User: The target is an RNase A-like domain-containing protein from an unclassified Chryseobacterium.

Target sequence: MATSVTPAPAEASTFTNEAVAESVIRSTIRSNRTAIKSWLKGSNSVDNLVLEYNGVNNIGRGIMRNTGIINELNNARIVLKSNGSGNYFILTAFPK

Starting minibinder: VSLFYLHAAIFAALEGPRRFASMSEDEALAAFEAYLRERGRPPLTEEDREEFREYQREVREELA

Expert: Every structure and change in binding described here is a prediction rather than a measurement.

User: Predict how Y to W at position 5 of the binder, with L to H at position 14, shifts affinity.

Expert: Downward; predicted affinity drops sharply. In the starting design, Y5 in helix 1 rests against target F89, and L14 against target N17 and E18. The mutant has no reliable bound arrangement, so its contacts cannot be read and neither substitution can be singled out.

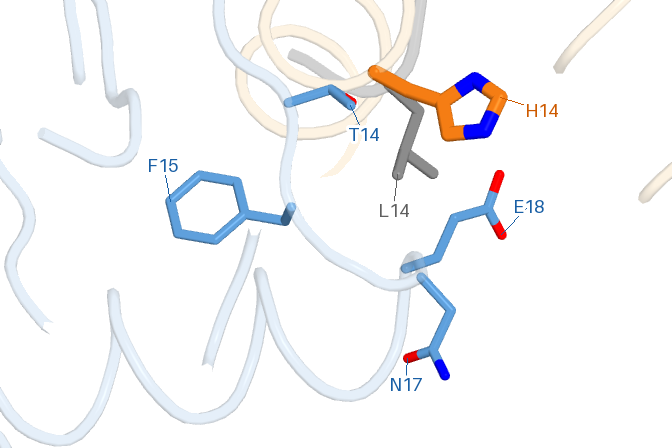
L to H at position 14, with the old side chain gray, the new one orange, and target T14, F15, N17 and E18 blue. Here and below, any dashes link polar atoms that lie close in one sampled model; the description keeps to bonds found in a majority of the models.

User: Could L to R at position 14, with V to I at position 59, weaken the interaction?

Expert: Yes, it is expected to weaken greatly. These substitutions alter both the leucine beside target N17 and E18 and the helix 4 valine touching target L91 and T92. Where the mutant sits is uncertain.

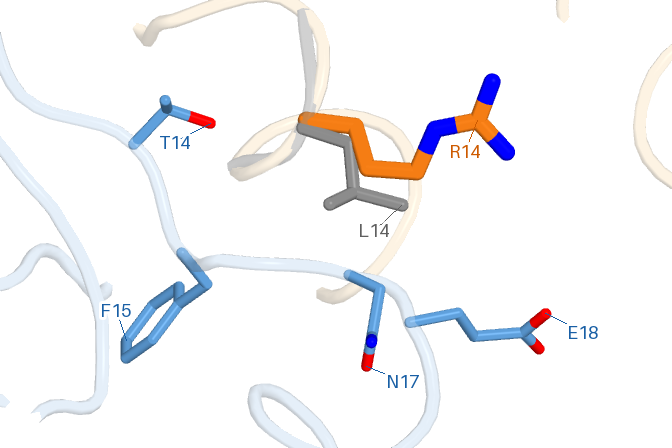
L to R at position 14, overlaid on the earlier design's pose, near target T14, F15, N17 and E18.

User: Does L to Y at position 6, with L to Y at position 14, push affinity up or down?

Expert: Far down, in the prediction. Binder L6 only grazes target E22, I25, R26 and I90, while L14 lies against target N17 and E18. Two bulky rings may be hard to accommodate, but there is no dependable placement to check.

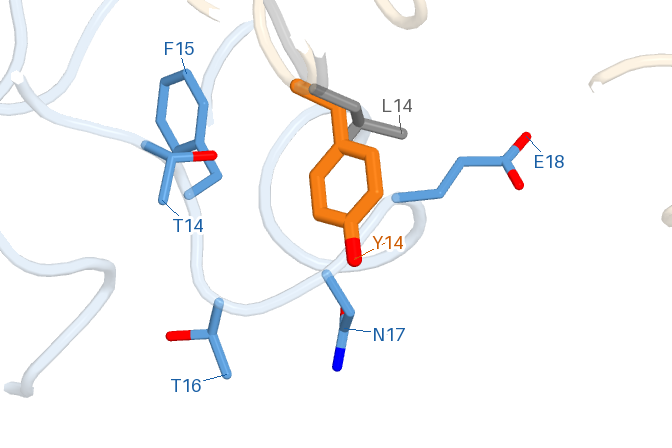
L to Y at position 14, beside target T14 through E18.

User: What happens to binding with L to S at position 14 and R to N at position 39?

Expert: Predicted binding gets weaker, again without a clear placement. Serine offers target N17 and E18 less surface than leucine, and neutral asparagine cannot keep the salt bridge from R39 in helix 3 to target E18. Either could matter. The starting sequence remains the best design so far.

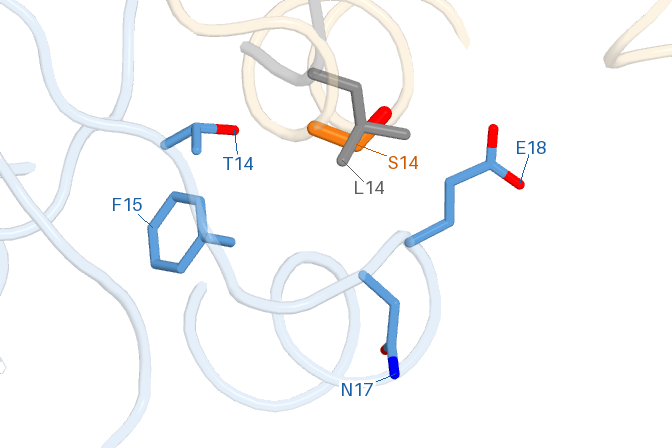
L to S at position 14, near target T14, F15, N17 and E18.

User: Does H to R at position 7 represent an improvement in binding?

Expert: Yes, a large predicted improvement, making this the best design so far. Neither side chain at this helix 1 position steadily touches the target. Elsewhere, binder P17 gains contact with target T92, and binder Y55 loses its hydrogen bond to the backbone of target I90. These shifts do not explain the gain.

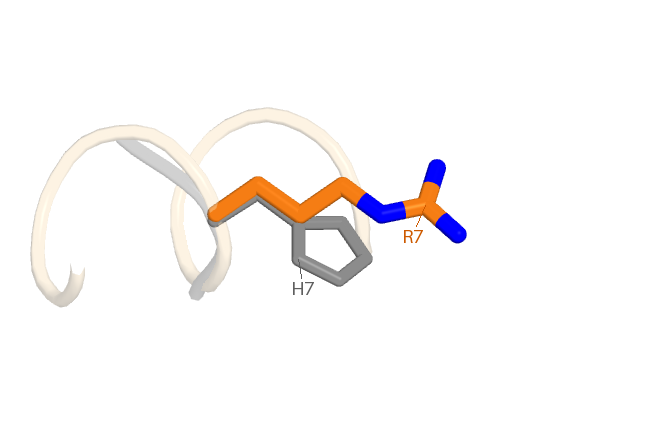
H to R at position 7, with no target residue close enough to draw.

User: Is E to Y at position 62 bad news for binding?

Expert: No, it is predicted to be good news. E62 in helix 4 hydrogen-bonds to target N48 and touches L91. Tyrosine gives up that bond but lies against target V79, L91 and T92, suggesting that this largely nonpolar patch prefers a ring to a charge. Binder Y55 regains its bond to target I90, while binder P17 loosens from target T92. Y62 is carried forward with R7.

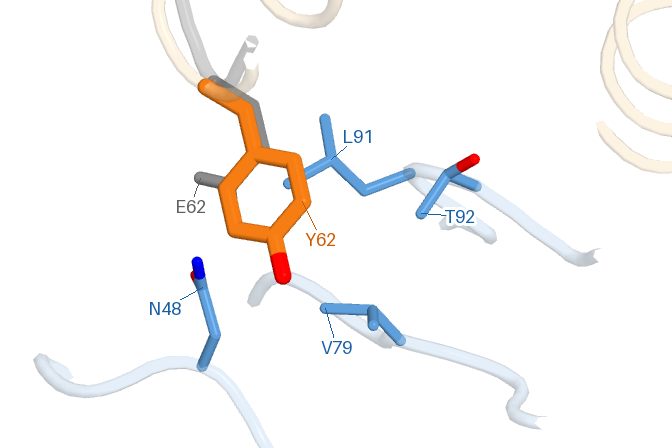
E to Y at position 62, with target N48, V79, L91 and T92.

User: Predict the direction in which Y to K at position 35 shifts affinity.

Expert: Downward; affinity is expected to drop. Y35 in helix 3 leans on target E18 and hydrogen-bonds to it, whereas lysine makes no lasting contact. An opposite charge apparently cannot replace a well-placed ring and hydroxyl, so Y35 stays.

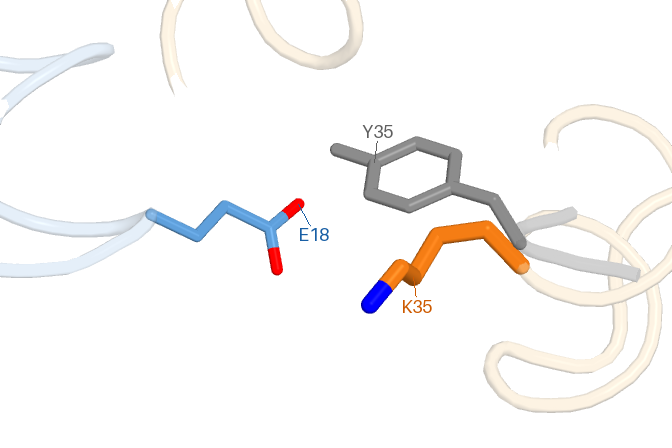
Y to K at position 35, beside target E18.

User: Could P to Q at position 17, with R to V at position 18, weaken the interaction?

Expert: Unlikely; predicted binding stays similar. In helix 2, proline only brushes target S13, T92, A93 and F94, while glutamine settles against T92 and F94. Valine loses arginine's faint touch on target E11, and binder Y55 loses its bond to target I90. Gains and losses may cancel, and neither substitution is kept.

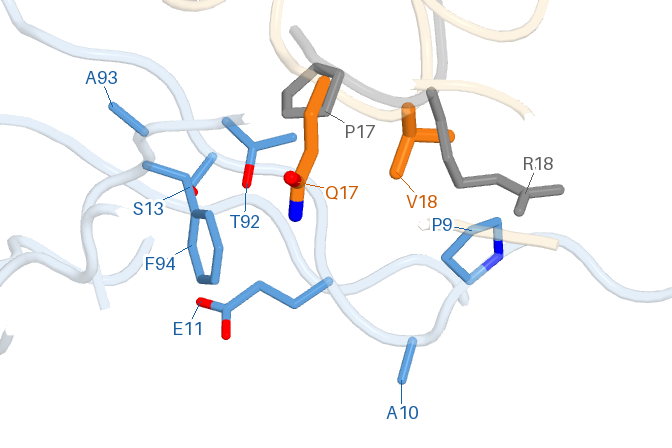
P to Q at position 17 and R to V at position 18, near target E11, S13, T92, A93 and F94.

User: Does L to I at position 3 push affinity up or down?

Expert: Neither, the prediction suggests. Both side chains only skim target R26, so exchanging similar nonpolar residues probably matters little here. L3 stays.

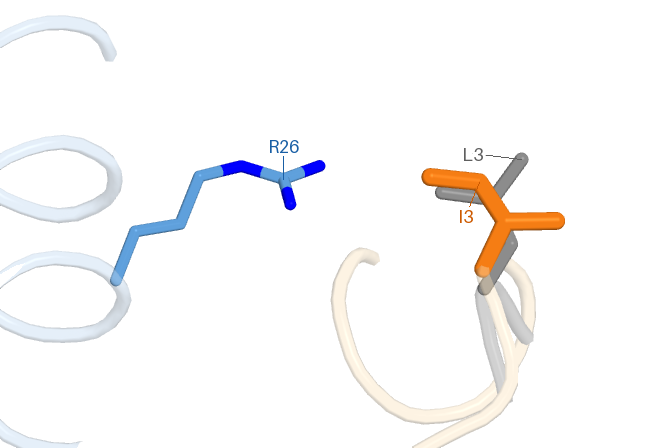
L to I at position 3, beside target R26.

User: What happens if we go with I to V at position 10 and R to K at position 18?

Expert: Modelled binding gets weaker. I10 in helix 1 contacts target E22, and valine touches E18 and A21 as well. Lysine, like arginine, hardly reaches target E11. Binder V1 and L6 gain contacts, but helix 4 loses the Y55 hydrogen bond and V59 contact to target L91, plus the Y62 contact to target T92. Helix 1 may settle closer at the expense of helix 4, though neither substitution is isolated.

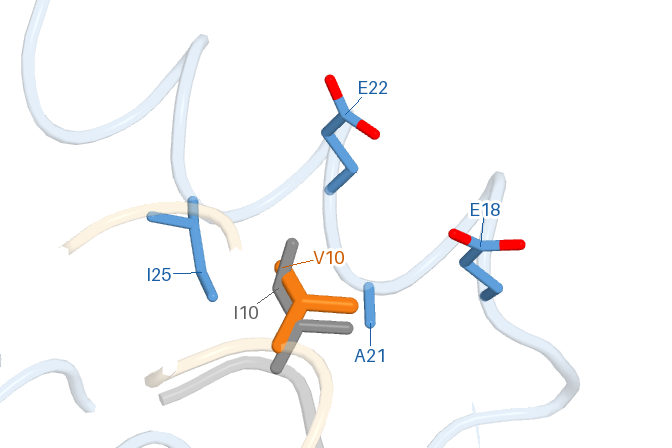
I to V at position 10, with target E18, A21, E22 and I25.

User: Does R to Y at position 39, with Y to W at position 55, improve binding?

Expert: Yes, it is a predicted improvement. Y39 stays against target E18 without arginine's salt bridge. W55 in helix 4 keeps tyrosine's contact with target F89 and hydrogen bond to the I90 backbone, but not the bond to L91. Tryptophan plausibly suits this spot because it pairs a broad ring with a hydrogen-bond donor. Binder V1 also gains a backbone hydrogen bond to target Y88, and binder L6 meets target I25 and R26. The credit belongs to the pair, and both join the best design so far.

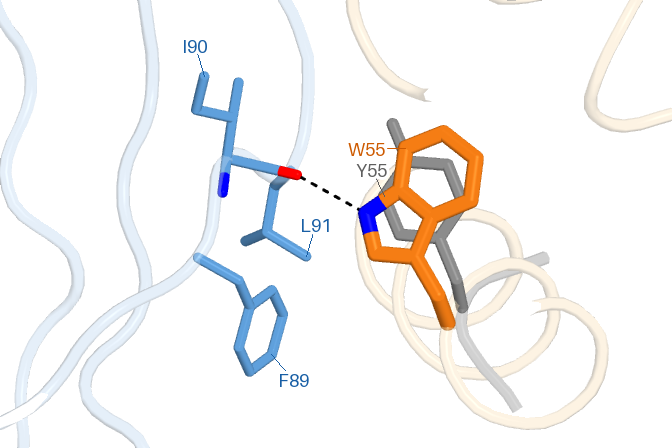
Y to W at position 55, with target F89, I90 and L91.

User: Is P to I at position 17 bad news for binding?

Expert: Yes, predicted binding is much weaker. Isoleucine presses on target T92, which proline only brushes, but binder V1 loses its bond to target Y88 and binder E58 leaves target F89. Since glutamine also reaches T92 in a tolerated double mutant, isoleucine's branched shape may be the problem.

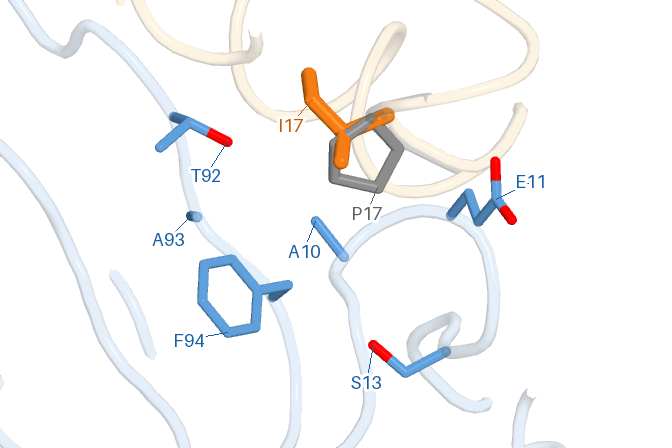
P to I at position 17, near target S13, T92, A93 and F94.

User: Predict how A to M at position 13, with E to V at position 58, shifts affinity.

Expert: Steeply downward, by the prediction. A13 in helix 1 sits against target F15, and its backbone hydrogen-bonds to target T14. Methionine touches both but loses that bond, and binder L14 leaves target N17. In helix 4, valine keeps glutamate's contacts with target K81 and F89 but cannot form the K81 salt bridge. Crowding, lost charge pairing or both could be responsible.

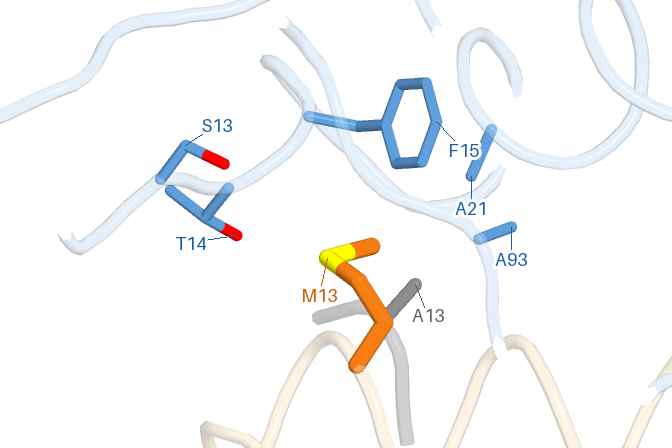
A to M at position 13, with target S13, T14, F15, A21 and A93.

User: Could L to H at position 14, with Y to G at position 39, weaken the interaction?

Expert: Yes, it is expected to weaken severely, and no trustworthy complex emerges. Binder L14 and Y39 both lie against target E18. A more polar histidine and a glycine with no side chain may together dismantle that patch.

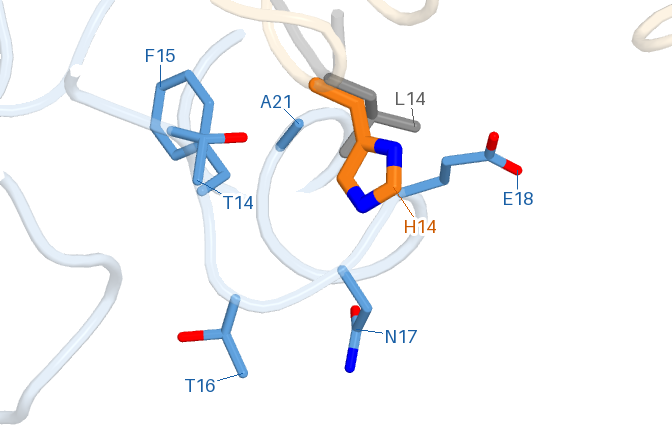
L to H at position 14, near target T14 through E18 and A21.

User: Does Y to I at position 5, with R to W at position 18, push affinity up or down?

Expert: Computed affinity goes far down. Isoleucine still contacts target F89, and tryptophan grazes target R65 where arginine has no steady partner. Losing an aromatic ring beside F89 might matter, but the contacts do not explain so large a drop.

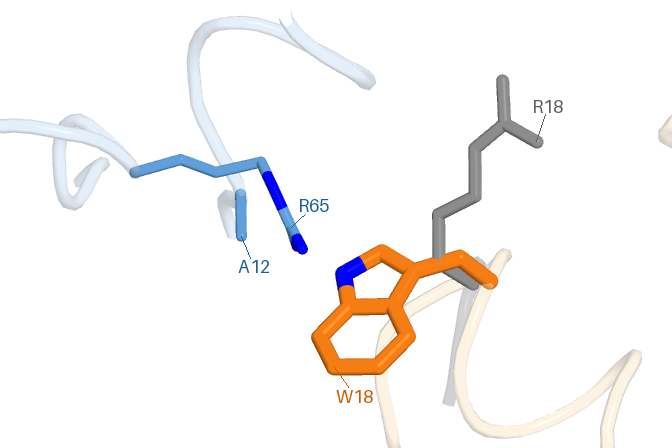
R to W at position 18, near target A12 and R65.

User: What happens to binding with R to K at position 18 and Y to E at position 62?

Expert: It is predicted to get much weaker. Lysine gains contact with target E11, while glutamate recovers the bond to target N48 but abandons V79 and T92. Binder W55 gains interactions with target L91, and binder V1, L6 and Y35 each lose one with the target. Losing the ring is a likely contributor, given the earlier benefit of Y62 alone.

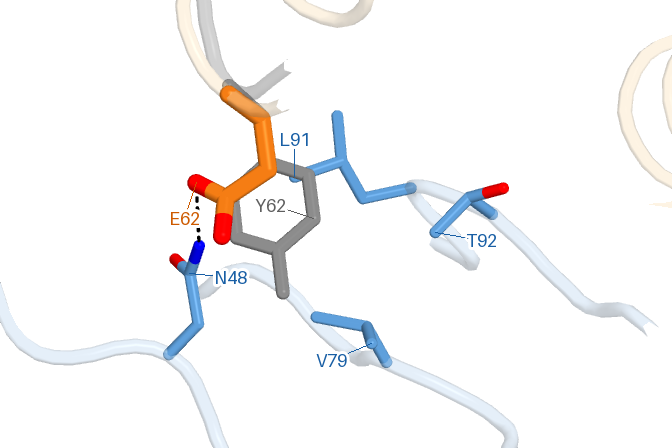
Y to E at position 62, with target N48, V79, L91 and T92.

User: Does Y to R at position 5, with Y to E at position 62, represent an improvement?

Expert: No, a large predicted regression. Arginine keeps tyrosine's contact with target F89, glutamate again trades target V79 and T92 for N48, and binder V1 loses its bond to target Y88. This fits a preference for Y62, although R5 may add to the cost.

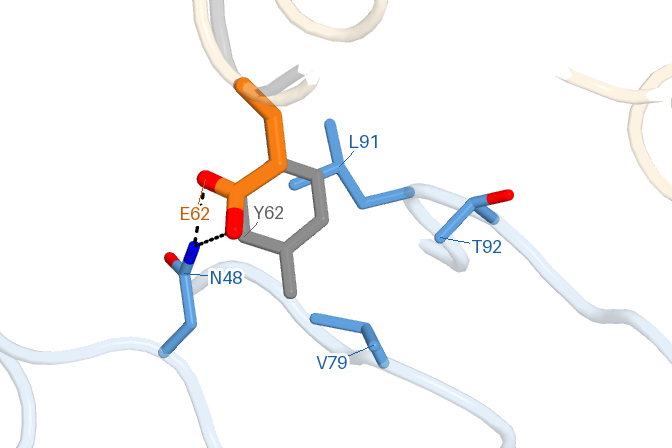
Y to E at position 62, beside target N48, V79, L91 and T92.

User: Is A to L at position 13 bad news for binding?

Expert: Yes, very bad news in the prediction. Alanine nestles against target F15 with its backbone bonded to target T14, whereas the leucine mutant cannot be placed reliably. Together with the methionine mutant, this suggests there is little room here.

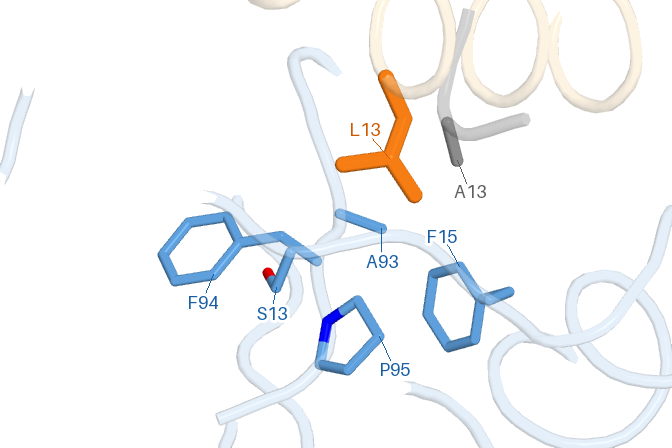
A to L at position 13, near target S13, F15, A93, F94 and P95.

User: Which design is best overall, and what does this target want from a binder?

Expert: The best carries H to R at position 7, R to Y at position 39, Y to W at position 55 and E to Y at position 62. It is predicted to bind far better than the start, with a confidently modelled interface.

Its sequence: VSLFYLRAAIFAALEGPRRFASMSEDEALAAFEAYLREYGRPPLTEEDREEFREWQREVREYLA

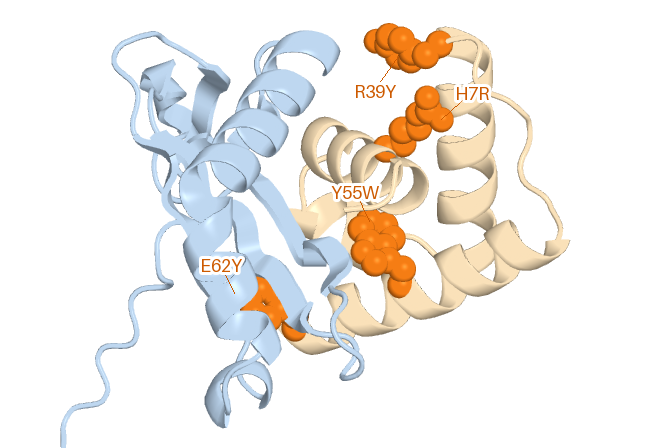
The final complex, with the target pale blue, the binder pale orange and side chains that differ from the start as orange spheres.

The predictions favor nonpolar and aromatic coverage of the target's strands: binder V1 and A9 on target I90, binder Y5 and W55 on target F89, binder V59 on target L91, and binder Y62 across target V79, L91 and T92. Binder L6 and I10 line the target's helix. Target E18 is surrounded by binder L14, Y35, Y39 and a salt-bridging R41, while binder E58 pairs with target K81. Arginine is favored at position 7, for reasons the contacts leave open.

The predictions also favor keeping position 13 small and avoiding isoleucine at 17, lysine at 35 and glutamate at 62. Keeping Y5 and L14 looks prudent too: every mutant replacing either fares worse, although each also carries a second substitution.